Designing a nanobody against a rhodanese domain-containing protein

The target is a rhodanese domain-containing protein from Bacteria candidate phyla, possibly a single domain of it: MKPKDLKSKITNKEEFILLDVREREEFEPENTIPGAQNMPMGKVFLEAAKGNLPKDKKIITICKKGGRCEIVARELEKKGYDIEHLEGGIDAWKEEAS

The starting nanobody, numbered sequentially rather than by an antibody scheme: QVQLQESGGGLVQAGGSLRLSCAASGSILSNSDVGWYRQAPGKEREFVAAISRSGETEYADSVKGRFTISRDNAKNTVYLQMNSLKPEDTAVYYCAVDLYDDDPGFYWGQGTQVTVSS

Here is the predicted structure of the unmutated complex.
């Protein structure tokens, strides 16, 4: 999805899970999108293998430029998750918000 | 401090096989979720396979049917058996571990090179 689509979901208070798939060292509450929880890309796949990620809720993945989160979204979509990545990542989000 | 060591990489011809090993000191791998990932030059690191501490496995579609992840708790080692290798499998392969008891508990190994020639 594009940054404006995510902004609309937040504004409309839609229910979704927001995963920041960057490494822990990259993540601060101040440098992500409000409401995001940090789960590094490798850990997302481990949690999925255990069945610990919901398939009945929308998941949106974010990272810095959109590459890592796209990989996560594409692989998990093949496994039946309702999942999308943020196109252009946090960098594109910050540009849209400014 | 968690220390993971991958081994078993090398040069192999297409159609060949390799078995990668991920080892750690102590018994940390027997109590953890473990994954294999790979990174080709100029690309993002991508998921290959995972095994949970209860033995549940998951594979990327690109390797399903060719690669098998397994765990030997007696040796505190996780393996990745790679069969029918293709040039597209050429990458540095990393193991990673999620330790439930530590926050944060996710750690990467140093990587082992796999090169598949045509």
């Amino acid at each position: 999805m594009k940054p404006k689509d995510l902004k609309s979901k937040i504004t409309n208070k839609e229910e979704f899970i927001l995963l920041d798939v960057r490494e822990r060292e990259e993540f601060e509450p101040e440098n992500t999108i409000p409401g995001a929880q940090n789960m590094p890309m490798g850990k997302v796949f481990l949690e999925a293998a255990k069945g610990n990620l919901p398939k009945d809720k929308k998941i949106i993945t974010i990272c810095k430029k959109g590459g890592r989160c796209e990989i996560v979204a594409r692989e998990l979509e093949k496994k039946g998750y309702d999942i999308e990545h943020l196109e252009g990542g946090i960098d594109a989000w910050k540009e849209e918000a400014s | 401090q968690v220390q993971l060591q991958e081994s078993g990489g090398g040069l192999v011809q297409a159609g060949g096989s390799l078995r990668l090993s991920c080892a750690a000191s102590g018994s940390i791998l027997s109590n953890s979720d473990v994954g294999w990932y790979r990174q080709a030059p100029g690309k993002e690191r991508e998921f290959v396979a995972a095994i949970s501490r209860s033995g549940e496995t998951e594979y990327a579609d690109s390797v399903k049917g060719r690669f098998t992840i397994s765990r030997d708790n007696a040796k505190n080692t996780v393996y990745l058996q790679m069969n029918s290798l293709k040039p597209e499998d050429t990458a540095v392969y990393y193991c990673a571990v999620d330790l439930y008891d530590d926050d944060p508990g996710f750690y990467w190994g140093q990587g082992t090179q796999v090169t598949v020639s045509s």

All structures and binding effects described here were computed, not measured.

The first mutant, P104R/F106S, altered CDR3, where P104 lay against target R24 and F106 against target G42, K43 and L46. It was predicted to bind far more weakly than the starting design, the initial baseline. No reliable binding pose emerged. Serine probably could not replace the phenyl ring's packing, and arginine may have repelled target R24, but the effects could not be separated.

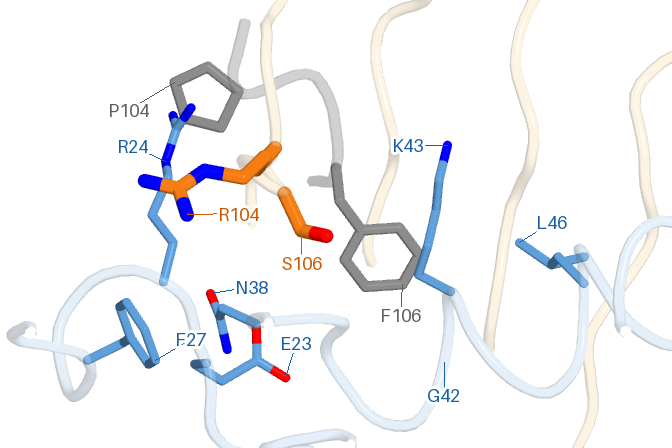
P104R/F106S near target R24, G42, K43 and L46, with old side chains gray, new ones orange and target residues blue. In every panel, a dashed line is a polar contact in that particular model; the text goes by what most predictions agree on, which may be fewer bonds.

In D33E/Y100L, the CDR1 residue D33 had touched target L46 and formed a salt bridge with target K50, despite the like charge of nearby E47. Y100 in CDR3 had hydrogen-bonded to the same lysine. The calculation strongly disfavored the pair and gave no dependable pose. Glutamate keeps the charge but reaches farther, which may have spoiled the salt bridge, although either change could have been responsible.

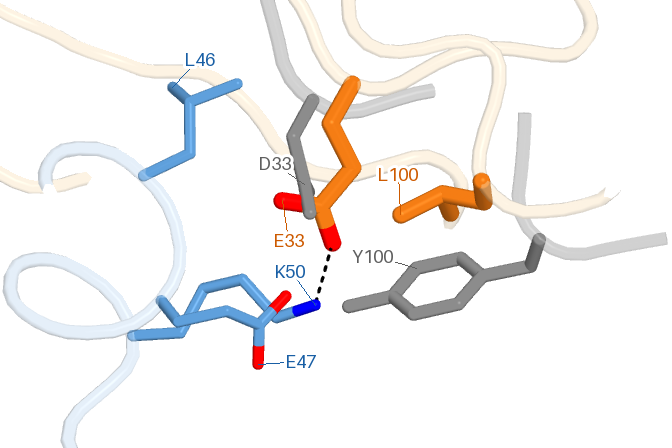
D33E/Y100L beside target L46, E47 and K50.

Y100P/D103A replaced that hydrogen-bonding tyrosine along with a CDR3 aspartate that had no persistent target contact. This mutant was expected to enhance affinity and became the baseline. Neither new residue touched the target consistently, so the tyrosine's bond to target K50 was dispensable here. The contacts did not explain the gain, though proline may have stiffened the loop.

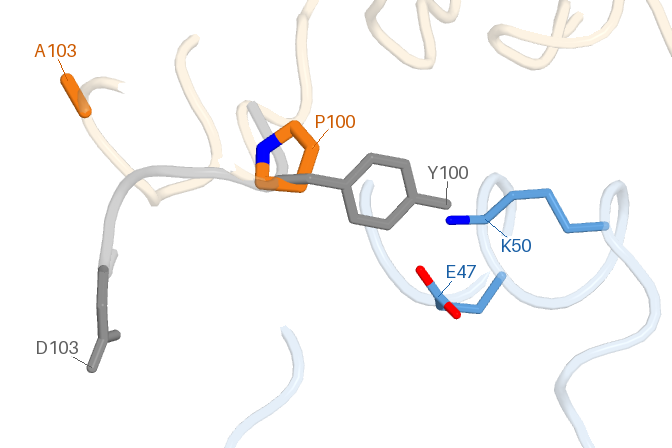
Y100P/D103A with target E47 and K50.

Next came E56L/Y59F in CDR2. E56 only grazed target A49 and K50, while Y59 hydrogen-bonded through its backbone to target K79. Predicted binding was essentially unchanged, and the baseline stayed. L56 remained peripheral and F59 kept the hydrogen bond, which does not use the tyrosine hydroxyl.

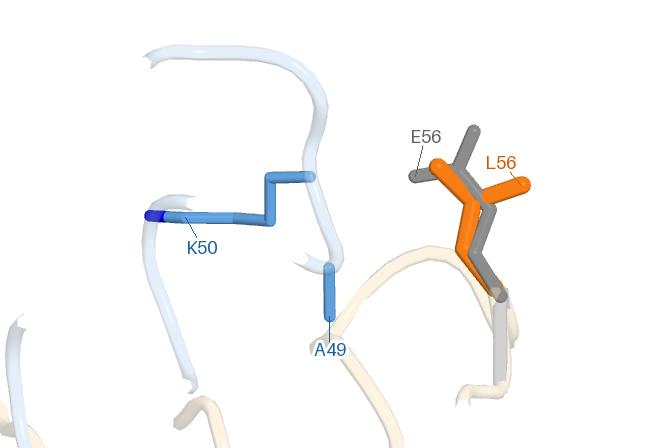
E56L near target A49 and K50.

A50G removed a CDR2 methyl group that lightly brushed target L46 and A49. The change was predicted to weaken binding greatly, and the complex could no longer be placed with confidence. So little contact hardly explained the loss. Glycine may have loosened the binder's strand or left a small cavity.

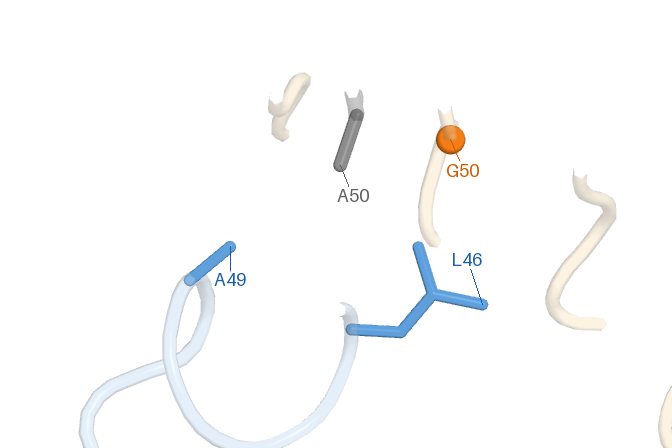
A50G with target L46 and A49.

V34I/G35L enlarged neighboring CDR1 residues, each in marginal contact with target L46. The calculation disfavored this mutant. I34 had no lasting contact, L35 met target G42, and the pose shifted. Binder E44 exchanged target G67 and I71 for a salt bridge with R68, while binder D33 stopped packing against target K50. The added bulk probably displaced the nanobody.

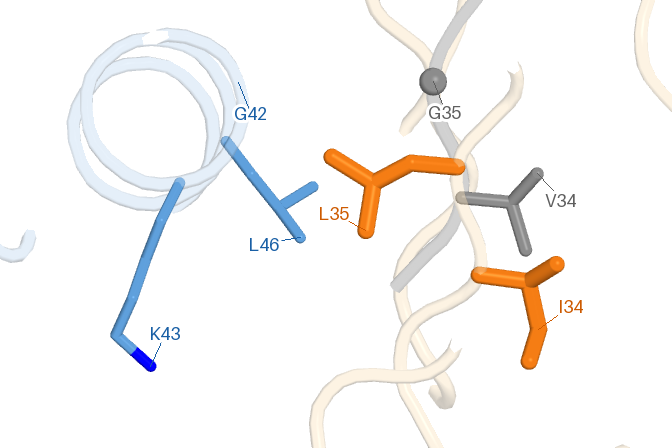
V34I/G35L facing target G42, K43 and L46.

G35L was then tested alone, replacing only the glycine at the edge of target L46. It was expected to reduce affinity. Leucine packed against target G42 and L46, but the pose moved again. Binder Y37 gained a hydrogen bond to target E23 while losing its packing on G42, and binder D33 lost its packing on target K50. The new contacts apparently did not repay the disruption.

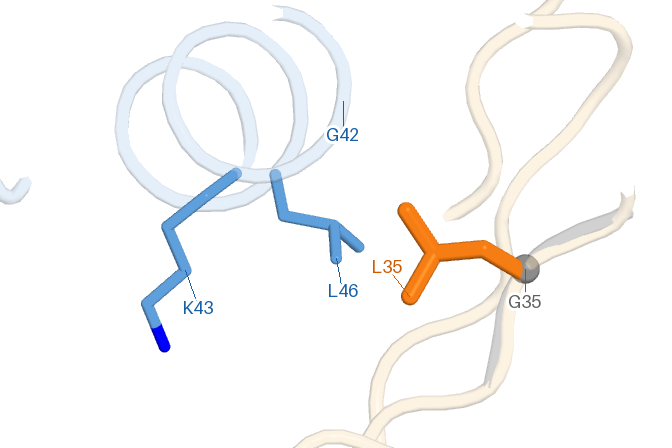
G35L near target G42, K43 and L46, with the old binder laid onto the new pose.

R53S/E58D changed CDR2, where R53 sat near the like-charged target K50, and E58 touched target A49 and formed a salt bridge with K79. Predicted to bind more tightly, this mutant became the baseline. S53 made no regular contact, while D58 kept the salt bridge and packed against target A49 and K79. Relief of repulsion, a better fit of the shorter acid, or both could have helped.

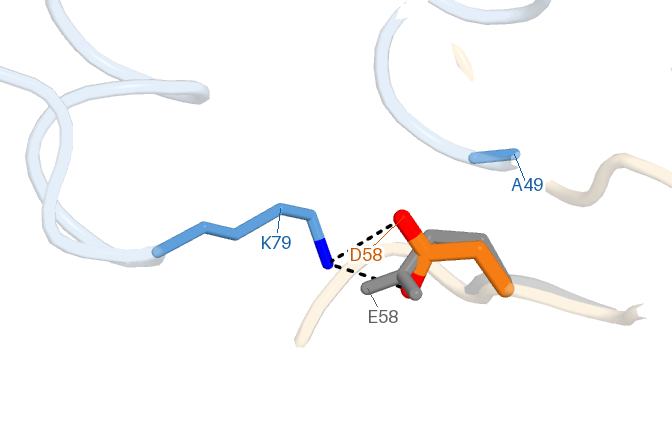
E58D with target A49 and K79.

D33G/G35D moved an acid within CDR1, from the position bridging to target K50 to the one skimming target L46. A large reduction in affinity was expected, and no credible pose was found. The pair removed the salt bridge partner and probably pushed a charge against a nonpolar surface.

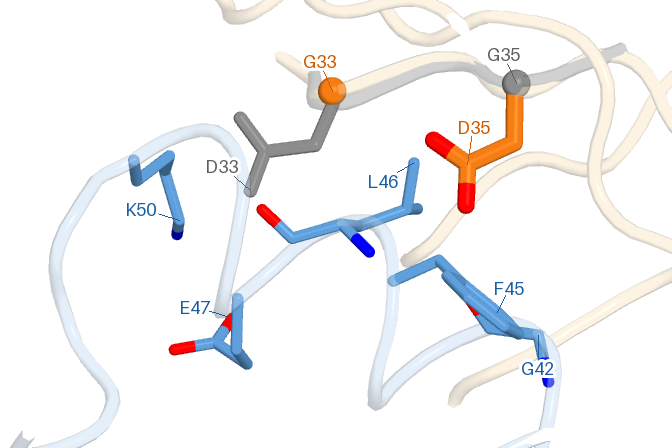
D33G/G35D laid onto the baseline pose, with target G42, F45, L46, E47 and K50.

D98V/F106H altered CDR3 residues that shared target K43. D98 formed a salt bridge with it, close to target E47, and F106 covered it together with target G42 and L46. The mutant was heavily disfavored by the calculation, leaving the binding mode unresolved. Valine cannot pair with lysine and histidine is more polar than phenylalanine, so either could have been costly.

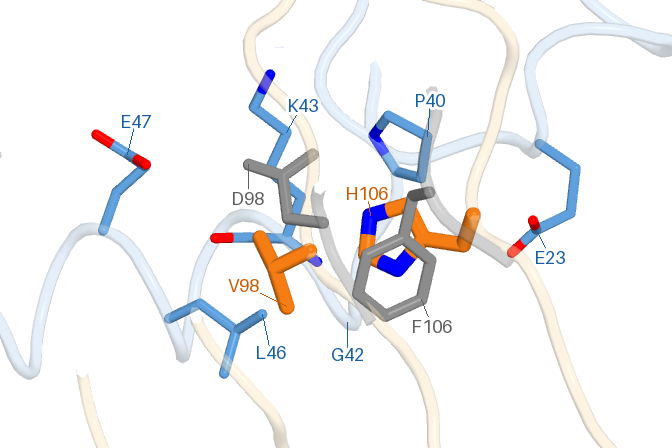
D98V/F106H laid onto the baseline pose, with target G42, K43, L46 and E47.

S52T added a methyl group to a CDR2 serine resting against target K50. It was predicted to strengthen binding and was carried forward as the baseline. T52 reached target A49 as well as K50, and framework residue W108 gained contact with target G42. The methyl probably filled a little space against the helix while the hydroxyl was retained.

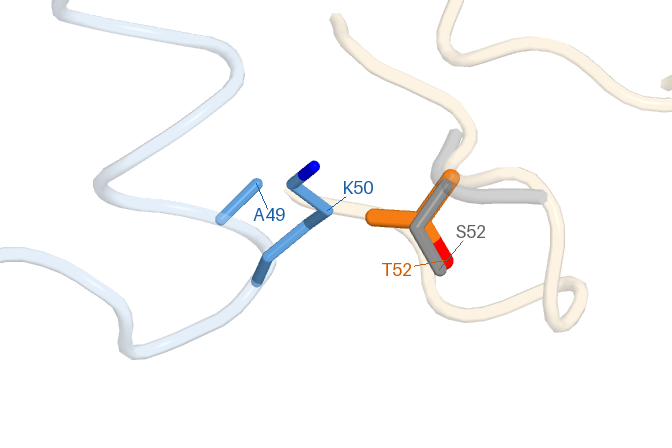
S52T beside target A49 and K50.

D58E restored the original glutamate where aspartate now formed the salt bridge to target K79. This mutant was predicted to bind more weakly. E58 kept the bridge and added contact with target A49, so the contacts alone did not explain the result. The shorter, less flexible aspartate may pay a smaller price to hold its charge in place.

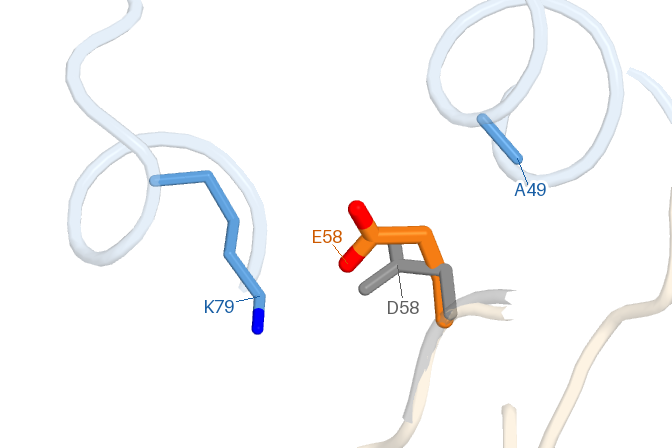
D58E with target A49 and K79.

F106H on its own exchanged the ring lying over target G42, K43 and L46. It was expected to reduce affinity sharply, and no trustworthy pose remained. Histidine was thus damaging even with binder D98 intact. Taken with the earlier serine mutant, this suggested that the patch needs a large nonpolar side chain and that aromatic character is not enough.

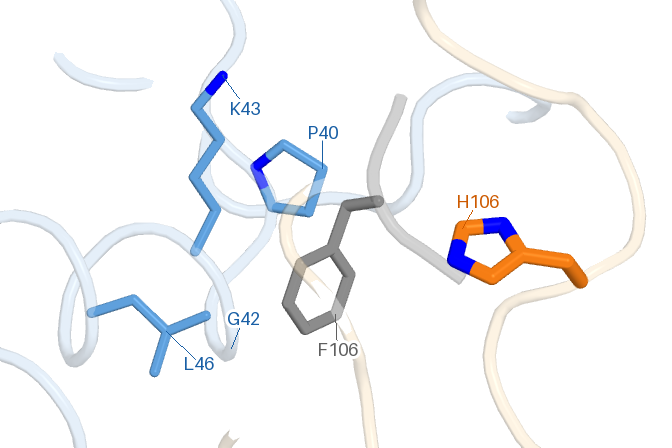
F106H laid onto the baseline pose, with target P40, G42, K43 and L46.

G35L/Y59R combined a change at the glycine bordering target L46 with one at the tyrosine whose backbone bonded to target K79. Binding was predicted to weaken substantially. L35 pressed against target G42 and L46, R59 lost the backbone bond, and binder T52 lost contact with target A49. New salt bridges from binder E44 and D61 to target R68 and K78, respectively, did not compensate. Arginine near target K79 may have added repulsion to the leucine's crowding.

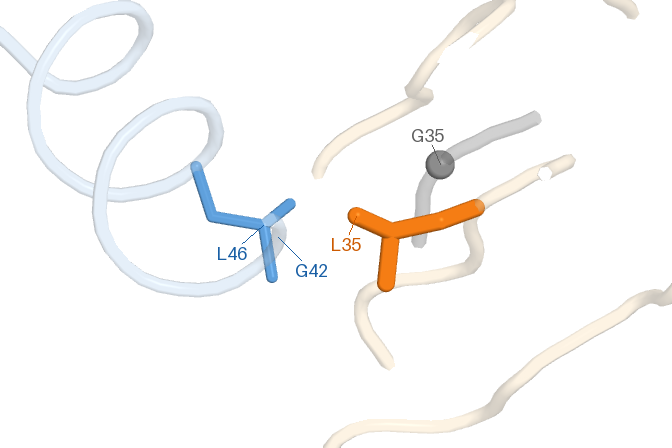
G35L against target G42 and L46.

T52S/D58G trimmed the threonine touching target A49 and K50 and the aspartate paired with target K79. The calculation disfavored it by a wide margin and produced no convincing pose. Earlier designs had docked with serine at 52, which made the missing acid the likelier main cause.

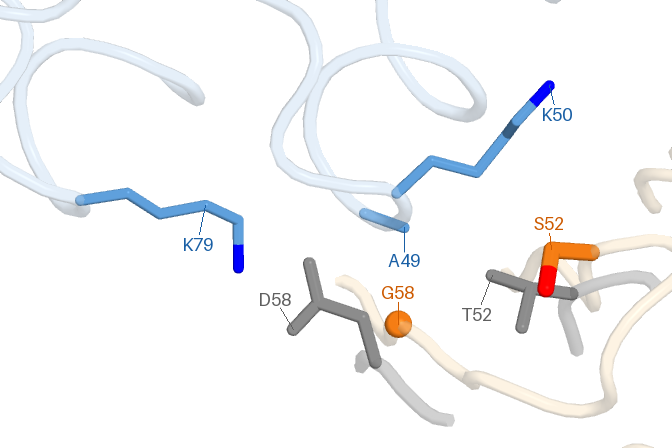
T52S/D58G near target A49, K50 and K79.

D33Q/E56Q neutralized the acid bridging to target K50 and the one loosely adjoining target A49 and K50. The mutant was predicted to bind much more weakly. Q33 still packed against target L46 and K50 but formed no salt bridge, and Q56 just brushed target A49. Because E56 had already been replaced without evident cost in E56L/Y59F, the lost charge at 33 was probably the larger problem.

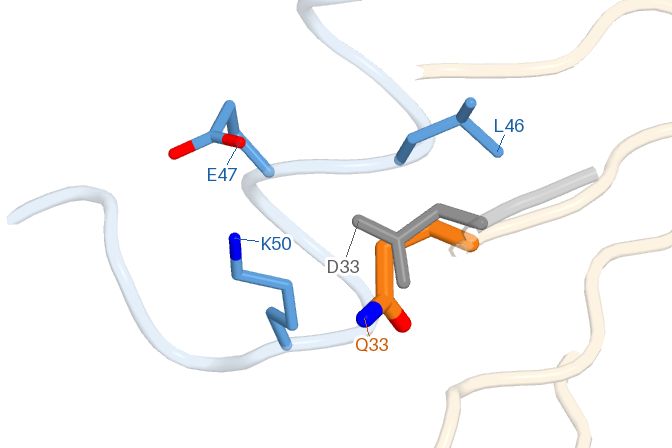
D33Q with target L46, E47 and K50.

D58G alone removed the side chain that paired with target K79. A steep drop in affinity was expected, with no well-defined pose. Losing this aspartate was therefore damaging even with T52 present. The salt bridge probably anchors CDR2, although glycine's flexibility may also have contributed.

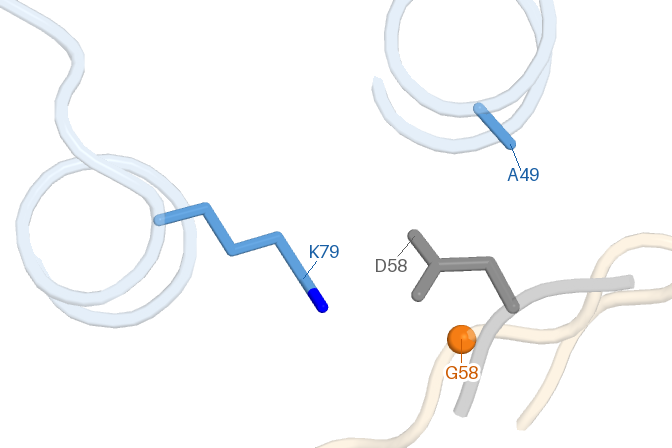
D58G near target A49 and K79.

D33Y/E56D put a ring in place of the aspartate contacting target L46 and K50, and shortened the glutamate on the fringe of target A49 and K50. The pair was predicted to weaken binding severely, and the nanobody had no reliable placement. Tyrosine probably cost the salt bridge and crowded the helix, though its effect was not isolated.

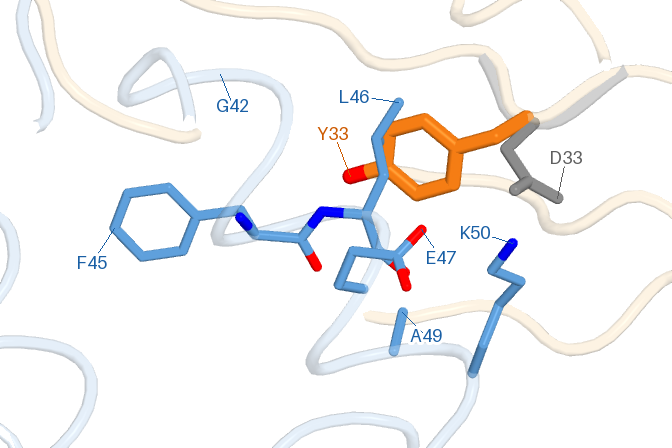
D33Y laid onto the baseline pose, with target F45, L46, E47, A49 and K50.

G35S introduced a small polar side chain where glycine scarcely reached target L46. It was strongly disfavored by the calculation. Serine made similarly faint contact, but binder Y59 lost its bond to target K79, and binder E44 and W108 lost target I71 and M41, respectively. Binder D61 gained a salt bridge to target K78 while approaching the like-charged E75. Since leucine alone had cost less on an earlier baseline, size was not the whole explanation, and polarity near target L46 may also matter.

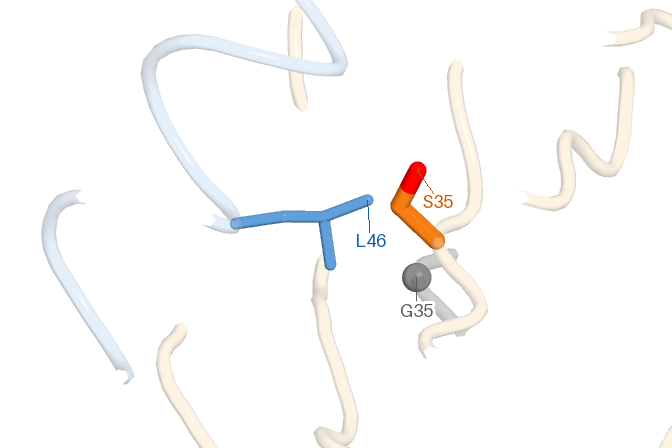
G35S beside target L46.

The best design carried S52T/R53S/E58D/Y100P/D103A. It had a confidently modelled interface and was predicted to bind far more tightly than the start: QVQLQESGGGLVQAGGSLRLSCAASGSILSNSDVGWYRQAPGKEREFVAAITSSGETDYADSVKGRFTISRDNAKNTVYLQMNSLKPEDTAVYYCAVDLPDDAPGFYWGQGTQVTVSS

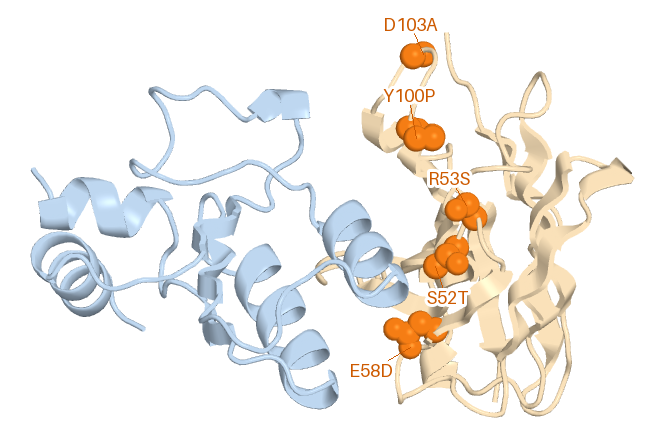
The final complex, with the target pale blue, the binder pale orange and side chains that differ from the start as orange spheres.

The predictions favor a binder that covers the target's helix from M41 to K50 and pairs acids with the surrounding lysines. Binder F106 supplies a large nonpolar ring over target G42, K43 and L46, while the small G35 and A50 appear to permit a close approach. Threonine is preferred over serine at binder position 52, against target A49 and K50. Aspartate is favored at binder position 33 for target K50, and at 58 for target K79, which also bonds to the backbone of binder Y59. Binder D98 pairs with target K43, though neither it nor D33 was changed alone.

The binder's framework completes the modelled interface, with Y37 on target M41 and G42, F47 on target F45, W108 on target E23, M41 and G42, and E44 on target G67, R68 and I71. These positions were never varied, so their best side chains remain unknown.

The calculations argue against adding a side chain at binder position 35, shrinking A50, making 106 polar, or neutralizing or lengthening the acids at 33 and 58. Extra contacts were not favored when they came with a displaced pose, whereas a small, well-placed addition that preserved the salt bridges was predicted to help.